# Exploring substitutions in a nanobody against a DUF2914 protein

The target was a bacterial DUF2914 domain-containing protein.

Target sequence: MCEDIQGQTPQNSTTVFSIERRKAICFTSFDPVPSKTVIYHHWFHRDRPSARIKLTLKPPRWSTYSSFQLRAEDFGPWRVEITDSQGHILQVLRFSITE

Starting nanobody, numbered sequentially along the chain: EVQLVESGGGLVQPGGSLRLSCAASGFTFSIYDMSWVRQAPGKGLEWIGRIDLRGSTNYNPSLKSLVTISRDNSKNTLYLQMNSLRAEDTATYYCARVEQYPGGDPDNNGYGMDYWGQGTTVTVSS

The two are predicted to dock like this:
Amino acid sequence: MCEDIQGQTPQNSTTVFSIERRKAICFTSFDPVPSKTVIYHHWFHRDRPSARIKLTLKPPRWSTYSSFQLRAEDFGPWRVEITDSQGHILQVLRFSITE
Amino acid sequence: EVQLVESGGGLVQPGGSLRLSCAASGFTFSIYDMSWVRQAPGKGLEWIGRIDLRGSTNYNPSLKSLVTISRDNSKNTLYLQMNSLRAEDTATYYCARVEQYPGGDPDNNGYGMDYWGQGTTVTVSS
């Protein structure tokens, strides 16, 4: 339990990315989460928006993931931007998918 | 009441193996995705992996060679098999249920972990 909440945005994020069996998963964990709020995983393929995944975080701490099924045309460079509800970038992950 | 109770933790030597169990009650276990997460002393949460209701898994790439998640729906039990354990694998290991109704918001596409067990502690030491 977080006793010293310093702000209104979620903090201390941990991010893990996994691709197996053509399913991509972006796990994120936030502690603390001072109040119910929303974050986004913005997936980009070749710098073009591919998906925008909304994730609700609940106090006092919250772990969540987004996933999607990869298709044959999804090879090449990707990035995931993790943002708060106002669009501020909290973290950027970059990866590339090869055949 | 939803309950998740981990067991099987303890002291193990480096290189050893351990199987953790998570006994589930108070909900229909067979229709929920499940996850394992760990926390080393003084560190943040580290996702180990997840298993869907049909048994398909995804793992944290840094742990994939060390762990296997399985489930037995007839026993309402989730398992984590760990092999080749090292001192850095010392942690409290939690099982967590993945929510079916993400956030209650029809536009929400991410899944949170709504119920957690109390954890079981694994210590890897010679």

All structures and binding changes were predicted by computer, not measured.

## 1. I31T and D33Y

In the binder's CDR1, I31 had no stable contact and D33 only grazed target Y65. Together, I31T and D33Y were predicted to be a setback. The candidate could not be placed confidently on the target, leaving the cause unclear, and the starting design was kept.

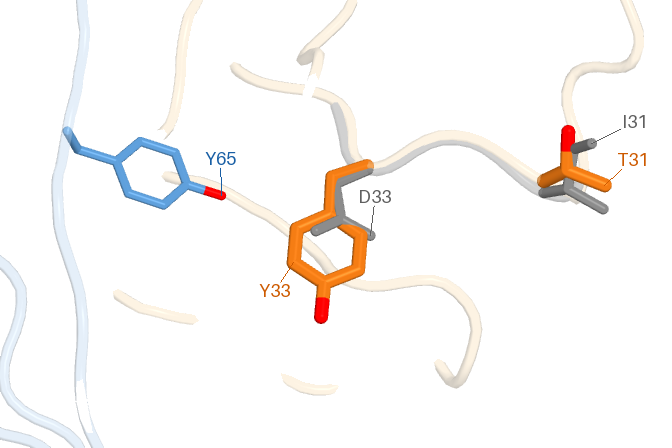
D33Y and I31T overlaid on the earlier pose near target Y65, with old side chains gray, new ones orange and target residues blue. Each close-up shows one of several predicted models, with close polar atoms joined by dashes; a bond that most other predictions lack is treated as absent in the text.

## 2. N58E

N58, in CDR2, rested against target I25. Introduced into the binder, N58E gave a lower predicted affinity. No reliable pose emerged; a longer, charged side chain may have been a poor neighbor for that hydrophobic residue.

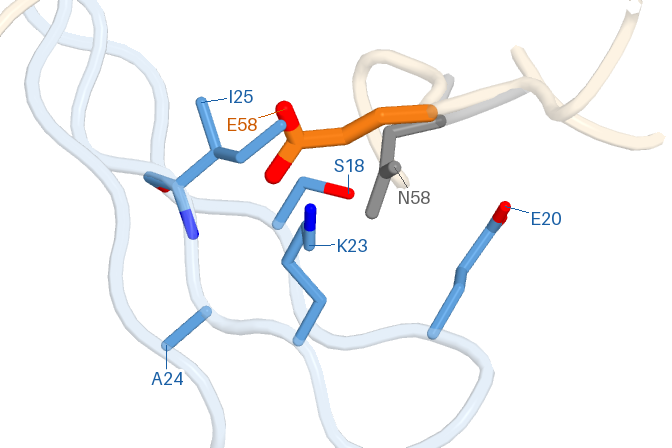
N58E overlaid on the earlier pose, with target S18, E20, K23 and I25.

## 3. G110L and Y111K

In CDR3, G110 skimmed target I53, L55, T64 and Y65, while the Y111 backbone hydrogen-bonded to target T64 and Y65. With G110L and Y111K, computed affinity fell. The binding geometry became uncertain, perhaps because one or both substitutions disturbed the loop's pairing with the target strand.

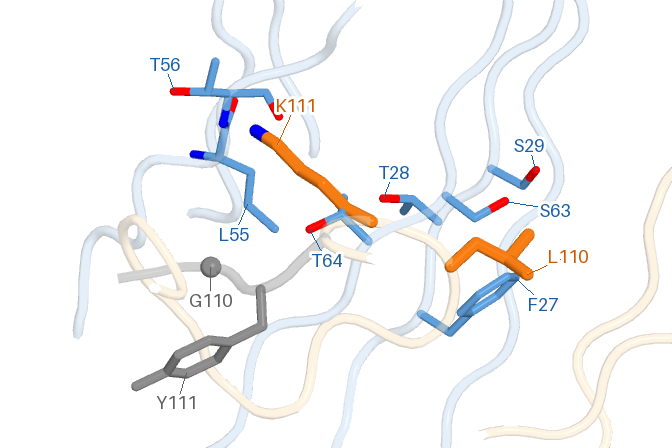
G110L and Y111K overlaid on the earlier pose, with target F27, L55, S63 and T64.

## 4. D107P and Y111T

D107 in CDR3 had no steady partner, whereas Y111 bonded to the target strand through its backbone. Introducing D107P and Y111T was expected to lower binding. The complex was not modelled with confidence. Proline's rigidity or the loss of the aromatic ring could have altered the loop.

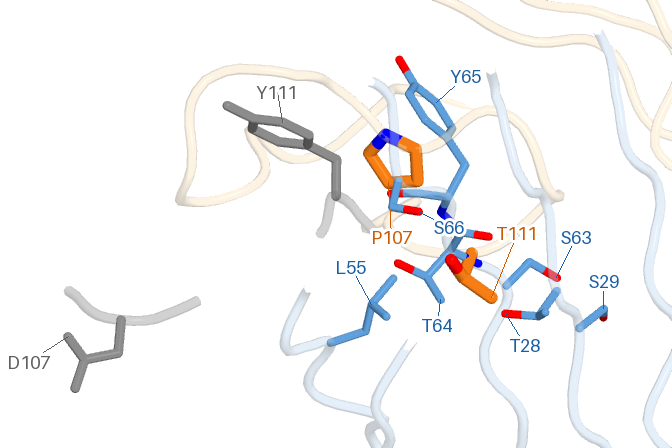
D107P and Y111T overlaid on the earlier pose, with target L55, T64, Y65 and S66.

## 5. G112L and D114L

G112 in CDR3 lightly touched target W62, S63 and T64, and binder D114 brushed the same tryptophan. In this binder, G112L and D114L reduced predicted binding. No dependable pose was found, possibly because leucine was too bulky so near the strand.

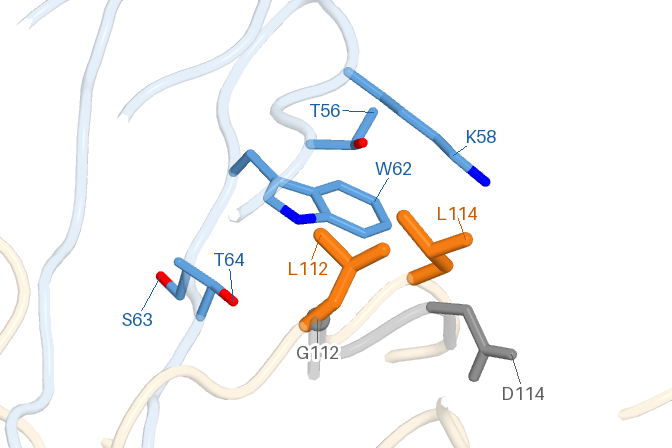
G112L and D114L overlaid on the earlier pose, with target W62, S63 and T64.

## 6. I31T and N109Y

I31 in CDR1 lacked a lasting contact, and N109 in CDR3 only just reached target I53. Combining I31T with N109Y was a predicted improvement, and this candidate became the best design so far.

T31 remained without a partner, while Y109 skimmed target I53, Y65, S66 and S67. Elsewhere, binder N108 gained a backbone pairing with target S67, binder D107 settled against target Q69, and binder N58 hydrogen-bonded to target S18. The tyrosine may have helped align CDR3 along the strand, although neither substitution was tested alone.

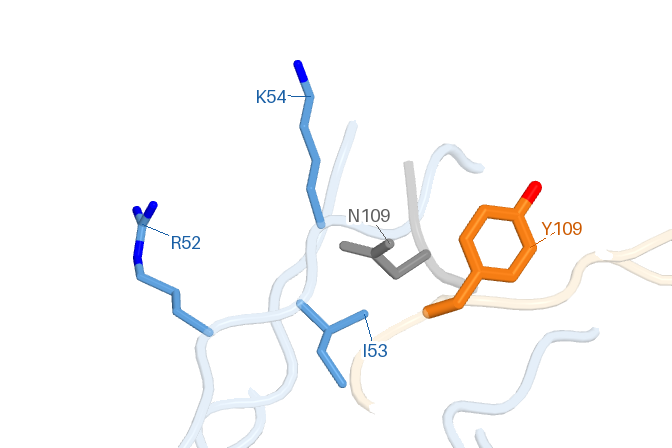
N109Y beside target R52, I53 and K54.

## 7. R50I and G110I

R50 in CDR2 lay against target I25 and Y65, and G110 in CDR3 grazed target I53, L55, Y65 and S66. R50I and G110I gave a severely compromised predicted affinity, with no trustworthy pose. Isoleucine may have lacked arginine's reach at position 50, or crowded the loop at 110.

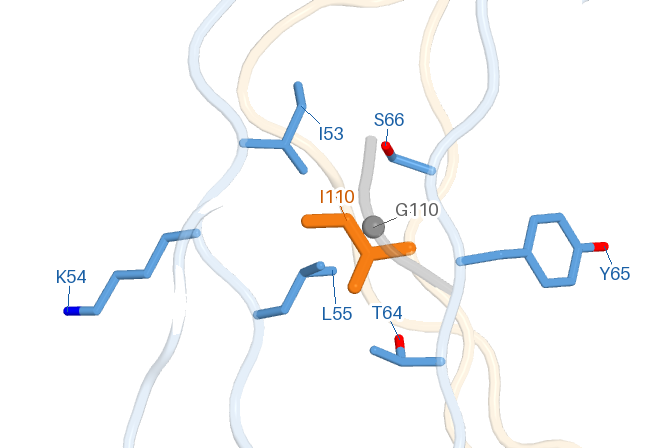
G110I among target I53, L55, Y65 and S66.

## 8. Y111E and G112I

In CDR3, Y111 leaned on target Y65 and made backbone bonds to that strand, while G112 brushed target W62, S63 and T64. When the binder received Y111E and G112I, its modelled affinity fell steeply. Its placement was uncertain; lost aromatic packing or a branched side chain in place of glycine could have upset the pairing.

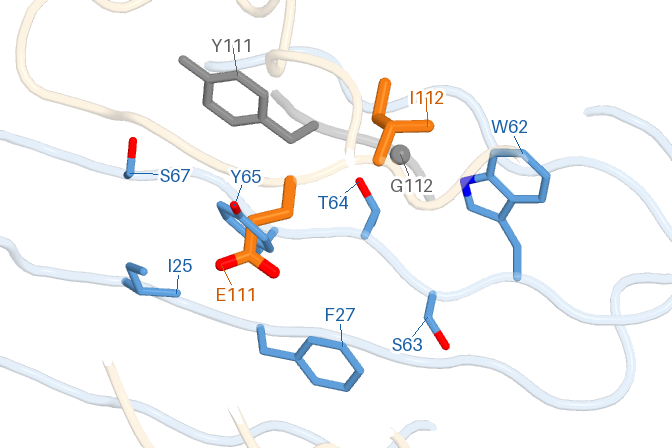
Y111E and G112I overlaid on the earlier pose, with target W62, S63, T64 and Y65.

## 9. N108V

N108 in CDR3 sat against target A51, I53 and F68 and paired with the backbone of target S67. Introducing N108V was predicted to raise binding greatly, and it joined I31T and N109Y in the best design so far.

Valine gave up the backbone bond but kept the packing and also reached target W43, plausibly because a small nonpolar side chain suited this hydrophobic patch. Binder Y101 gained contact with target L55 and T56, including a hydrogen bond to the latter's backbone, while binder D107 lost its packing against target Q69.

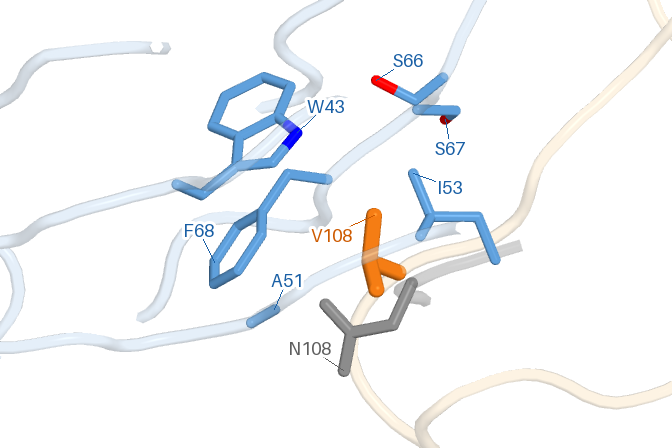
N108V with target W43, A51, I53 and F68.

## 10. Y101G

Y101 in CDR3 rested on target L55 and T56 and hydrogen-bonded to target W62 and the T56 backbone. In this binder, Y101G sharply reduced computed binding. No convincing pose remained. Glycine removed the side chain behind those contacts and probably loosened the loop too.

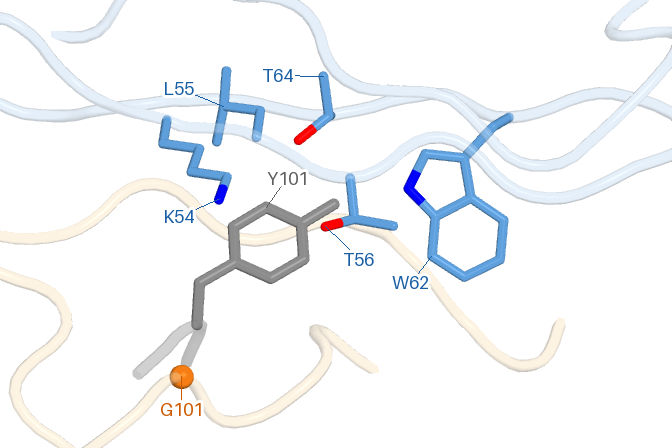
Y101G with target L55, T56 and W62.

## 11. V108N and M113S

In CDR3, V108 covered target W43, A51, I53 and F68. Binder M113 nestled against target F27, S63 and Y65, pairing with the S63 backbone. V108N with M113S was predicted to be a major setback.

The candidate had no reliable pose. Reversing the valine gain could explain the drop, but only M113S distinguished this sequence from candidate 6, which did have a defined pose. Methionine's long nonpolar side chain therefore probably helped anchor the loop.

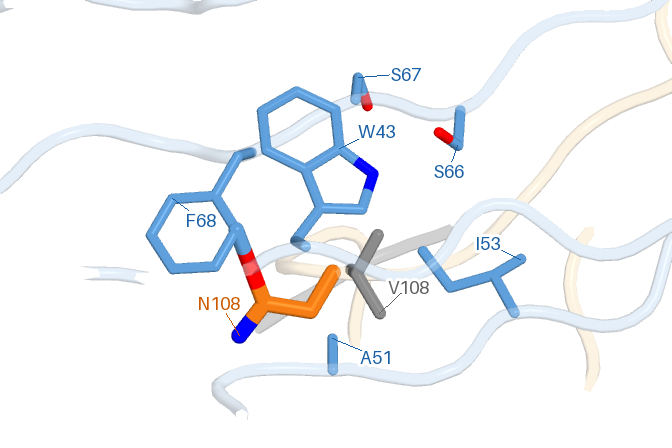
V108N beside target W43, A51, I53 and F68.

## 12. Y101E and V108N

Within CDR3, Y101 contacted target L55, T56 and W62, and V108 occupied the hydrophobic patch around target F68. Introduced together, Y101E and V108N gave an improved predicted affinity. This became the best design so far, carrying I31T, Y101E and N109Y.

E101 kept the packing on target L55 and T56 and the bond to the T56 backbone, trading the bond to target W62 for one to the T56 side chain. N108 still touched target A51, I53 and F68, but not W43. Packing was also lost between binder D107 and target F68, and between binder Y111 and target S67.

Only Y101E separated this candidate from the already surpassed candidate 6, so glutamate earned the credit for that difference. Its carboxylate may have suited the threonine's hydrogen-bond donors.

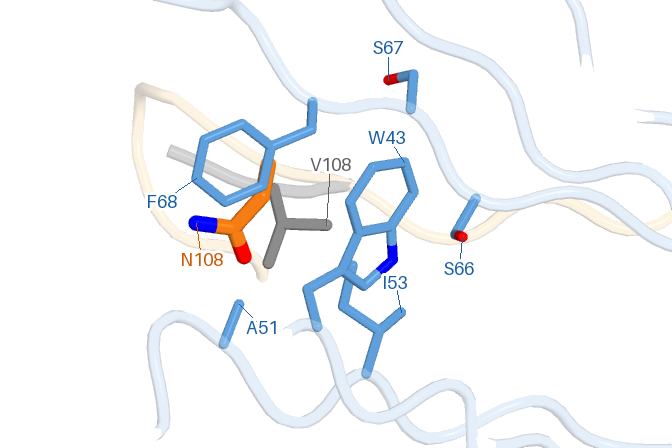
V108N with target W43, A51, I53, S67 and F68.

## 13. D33I

D33 in CDR1 made only glancing contact with target Y65. With D33I, the binder's predicted affinity fell sharply.

Isoleucine touched that tyrosine just as lightly, so local contacts did not explain the result. The effect may have been indirect: binder N58 lost its hydrogen bonds to target S18 and K23, and binder Y59 its bond to target E20, although framework W116 gained contact with target S63.

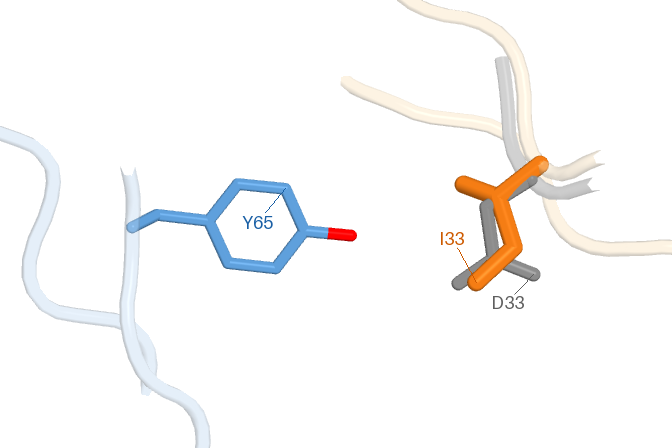
D33I near target Y65.

## 14. N108L and Y111W

In CDR3, N108 lay on target A51, I53 and F68, while Y111 bonded to the strand and packed against target Y65. Introducing N108L and Y111W was expected to lower binding substantially. The binder could not be positioned reliably. Either larger side chain might have outgrown its space, even though valine had fitted at 108.

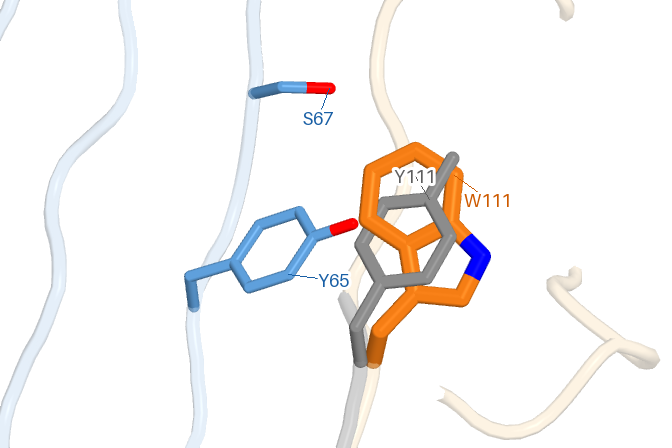
Y111W beside target Y65 and S67.

## 15. N58L and E101Y

N58 in CDR2 touched target I25 and hydrogen-bonded to target S18 and the K23 backbone. E101 in CDR3 engaged target L55 and T56. In this binder, N58L and E101Y greatly reduced modelled binding.

Leucine packed against target R21, K23 and I25 without asparagine's hydrogen bonds, and binder Y59 lost its backbone bonds to target S18 and E20. Y101 bonded to target W62 in place of the T56 side chain. New framework contacts from L45, P61 and W116 apparently did not compensate, though undoing the glutamate gain could itself explain the drop.

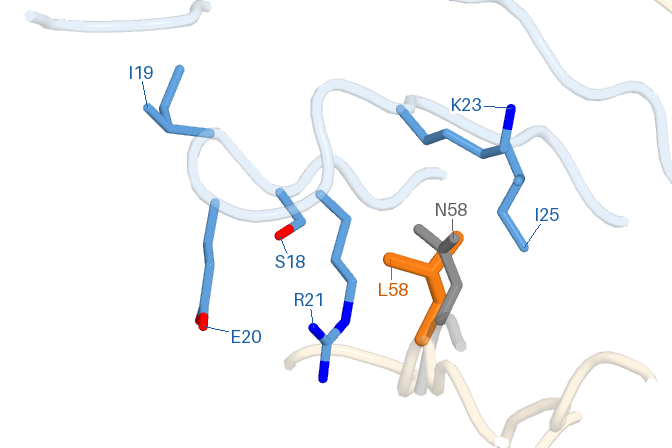
N58L with target S18, R21, K23 and I25.

## 16. Y59A and D114G

Y59 in CDR2 bonded through its backbone to target S18 and E20, and D114 in CDR3 grazed target W62. Y59A with D114G was a large predicted setback, leaving no credible pose. Alanine can make the same backbone bonds, so lost support from the ring or extra flexibility at 114 may have been responsible.

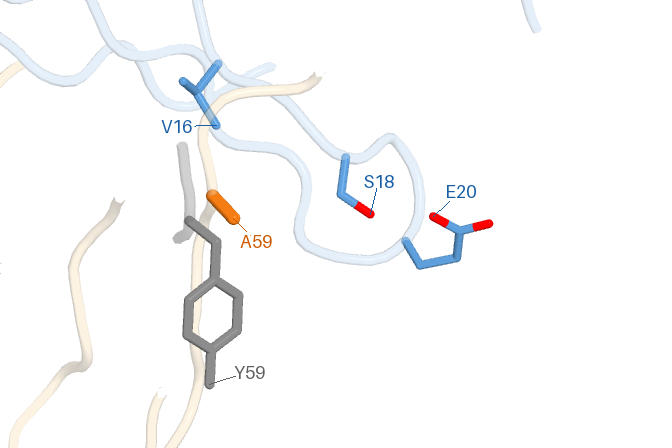
Y59A with target V16, S18 and E20.

## 17. G112A

G112 in CDR3 skimmed target W62, S63 and T64. Introduced alone, G112A gave a weaker computed affinity. Alanine pressed against target W62, and binder E101 lost a hydrogen bond to target T56. Even a methyl group may have shifted the loop, consistent with the candidates carrying leucine or isoleucine here.

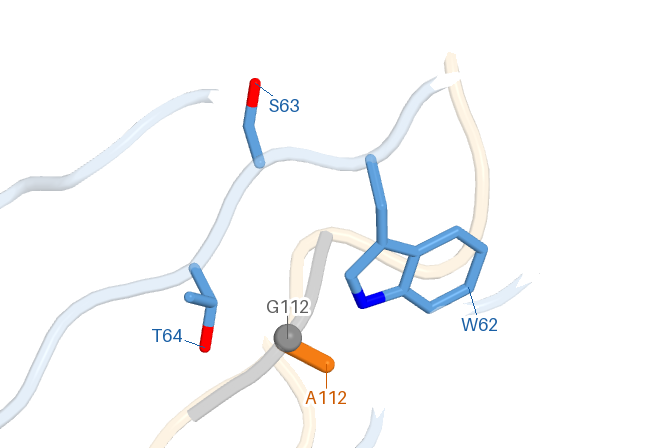
G112A with target W62, S63 and T64.

## 18. V98W and Y111F

V98 and Y111, both in CDR3, rested against target Y65, with Y111 also making backbone bonds to the strand. Once V98W and Y111F were in place, predicted affinity fell markedly. The pose was unresolved. Tryptophan's bulk was a plausible cause, but the missing tyrosine hydroxyl could not be excluded.

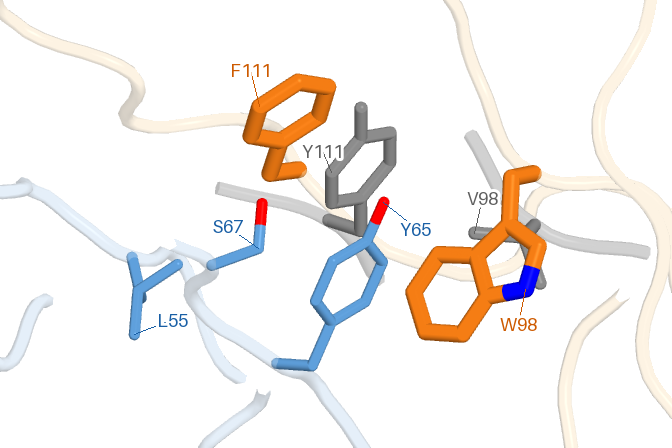
V98W and Y111F with target L55, Y65 and S67.

## 19. N58G and D107E

N58 in CDR2 contacted target S18, K23 and I25. D107 in CDR3 paired with the backbone of target Q69 and formed a salt bridge with target R71. Introducing N58G and D107E was predicted to lower binding.

E107 kept the salt bridge but not the backbone bond, although binder N108 now bonded to target Q69. G58 had no stable contact, and binder Y59 lost its bonds to target S18 and E20. A weakened CDR2 network probably contributed, but the substitutions were not separated.

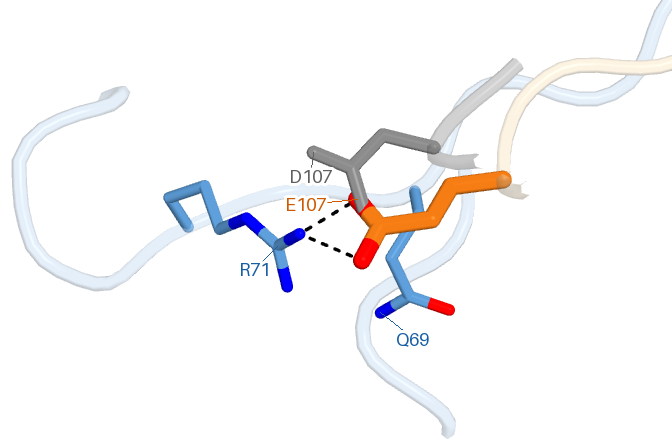
D107E beside target Q69 and R71.

## The best design

Candidate 12 was the best overall, with far stronger predicted binding than the start and a confidently modelled interface. It carried I31T, Y101E and N109Y.

Final sequence: EVQLVESGGGLVQPGGSLRLSCAASGFTFSTYDMSWVRQAPGKGLEWIGRIDLRGSTNYNPSLKSLVTISRDNSKNTLYLQMNSLRAEDTATYYCARVEQEPGGDPDNYGYGMDYWGQGTTVTVSS

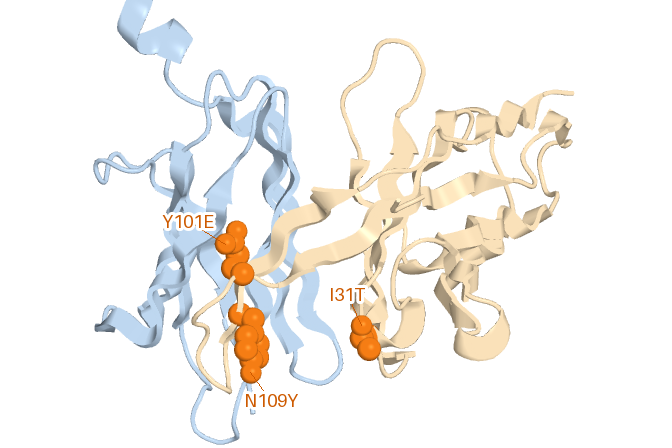
The final complex, with the target pale blue, the binder pale orange and the I31T, Y101E and N109Y side chains as orange spheres.

## What this target wants from a binder

The predictions favored a CDR3 running along the target strand from S63 to Q69, held by backbone bonds from binder D107, Y109, Y111 and M113. Around that pairing, they favored methionine at 113 against target F27 and Y65, and glutamate at 101 bonding to target T56. Binder V98 and Y111 packed against target Y65, and acidic D107 met target R71. At binder position 108, valine surpassed asparagine alongside Y101, but was never tried with E101.

Outside CDR3, the favored design used polar N58 and the Y59 backbone to bond to the target's S18 to K23 stretch. Framework W47 covered target V16, I25 and F27, binder R50 lay across target I25 and Y65, and framework K64 formed a salt bridge with target E20.

Single substitutions argued against glycine at binder position 101, glutamate at 58, isoleucine at 33 and even alanine at 112. The predictions also discouraged adding bulk at 98 or 110 and replacing Y111, although that evidence came only from paired substitutions.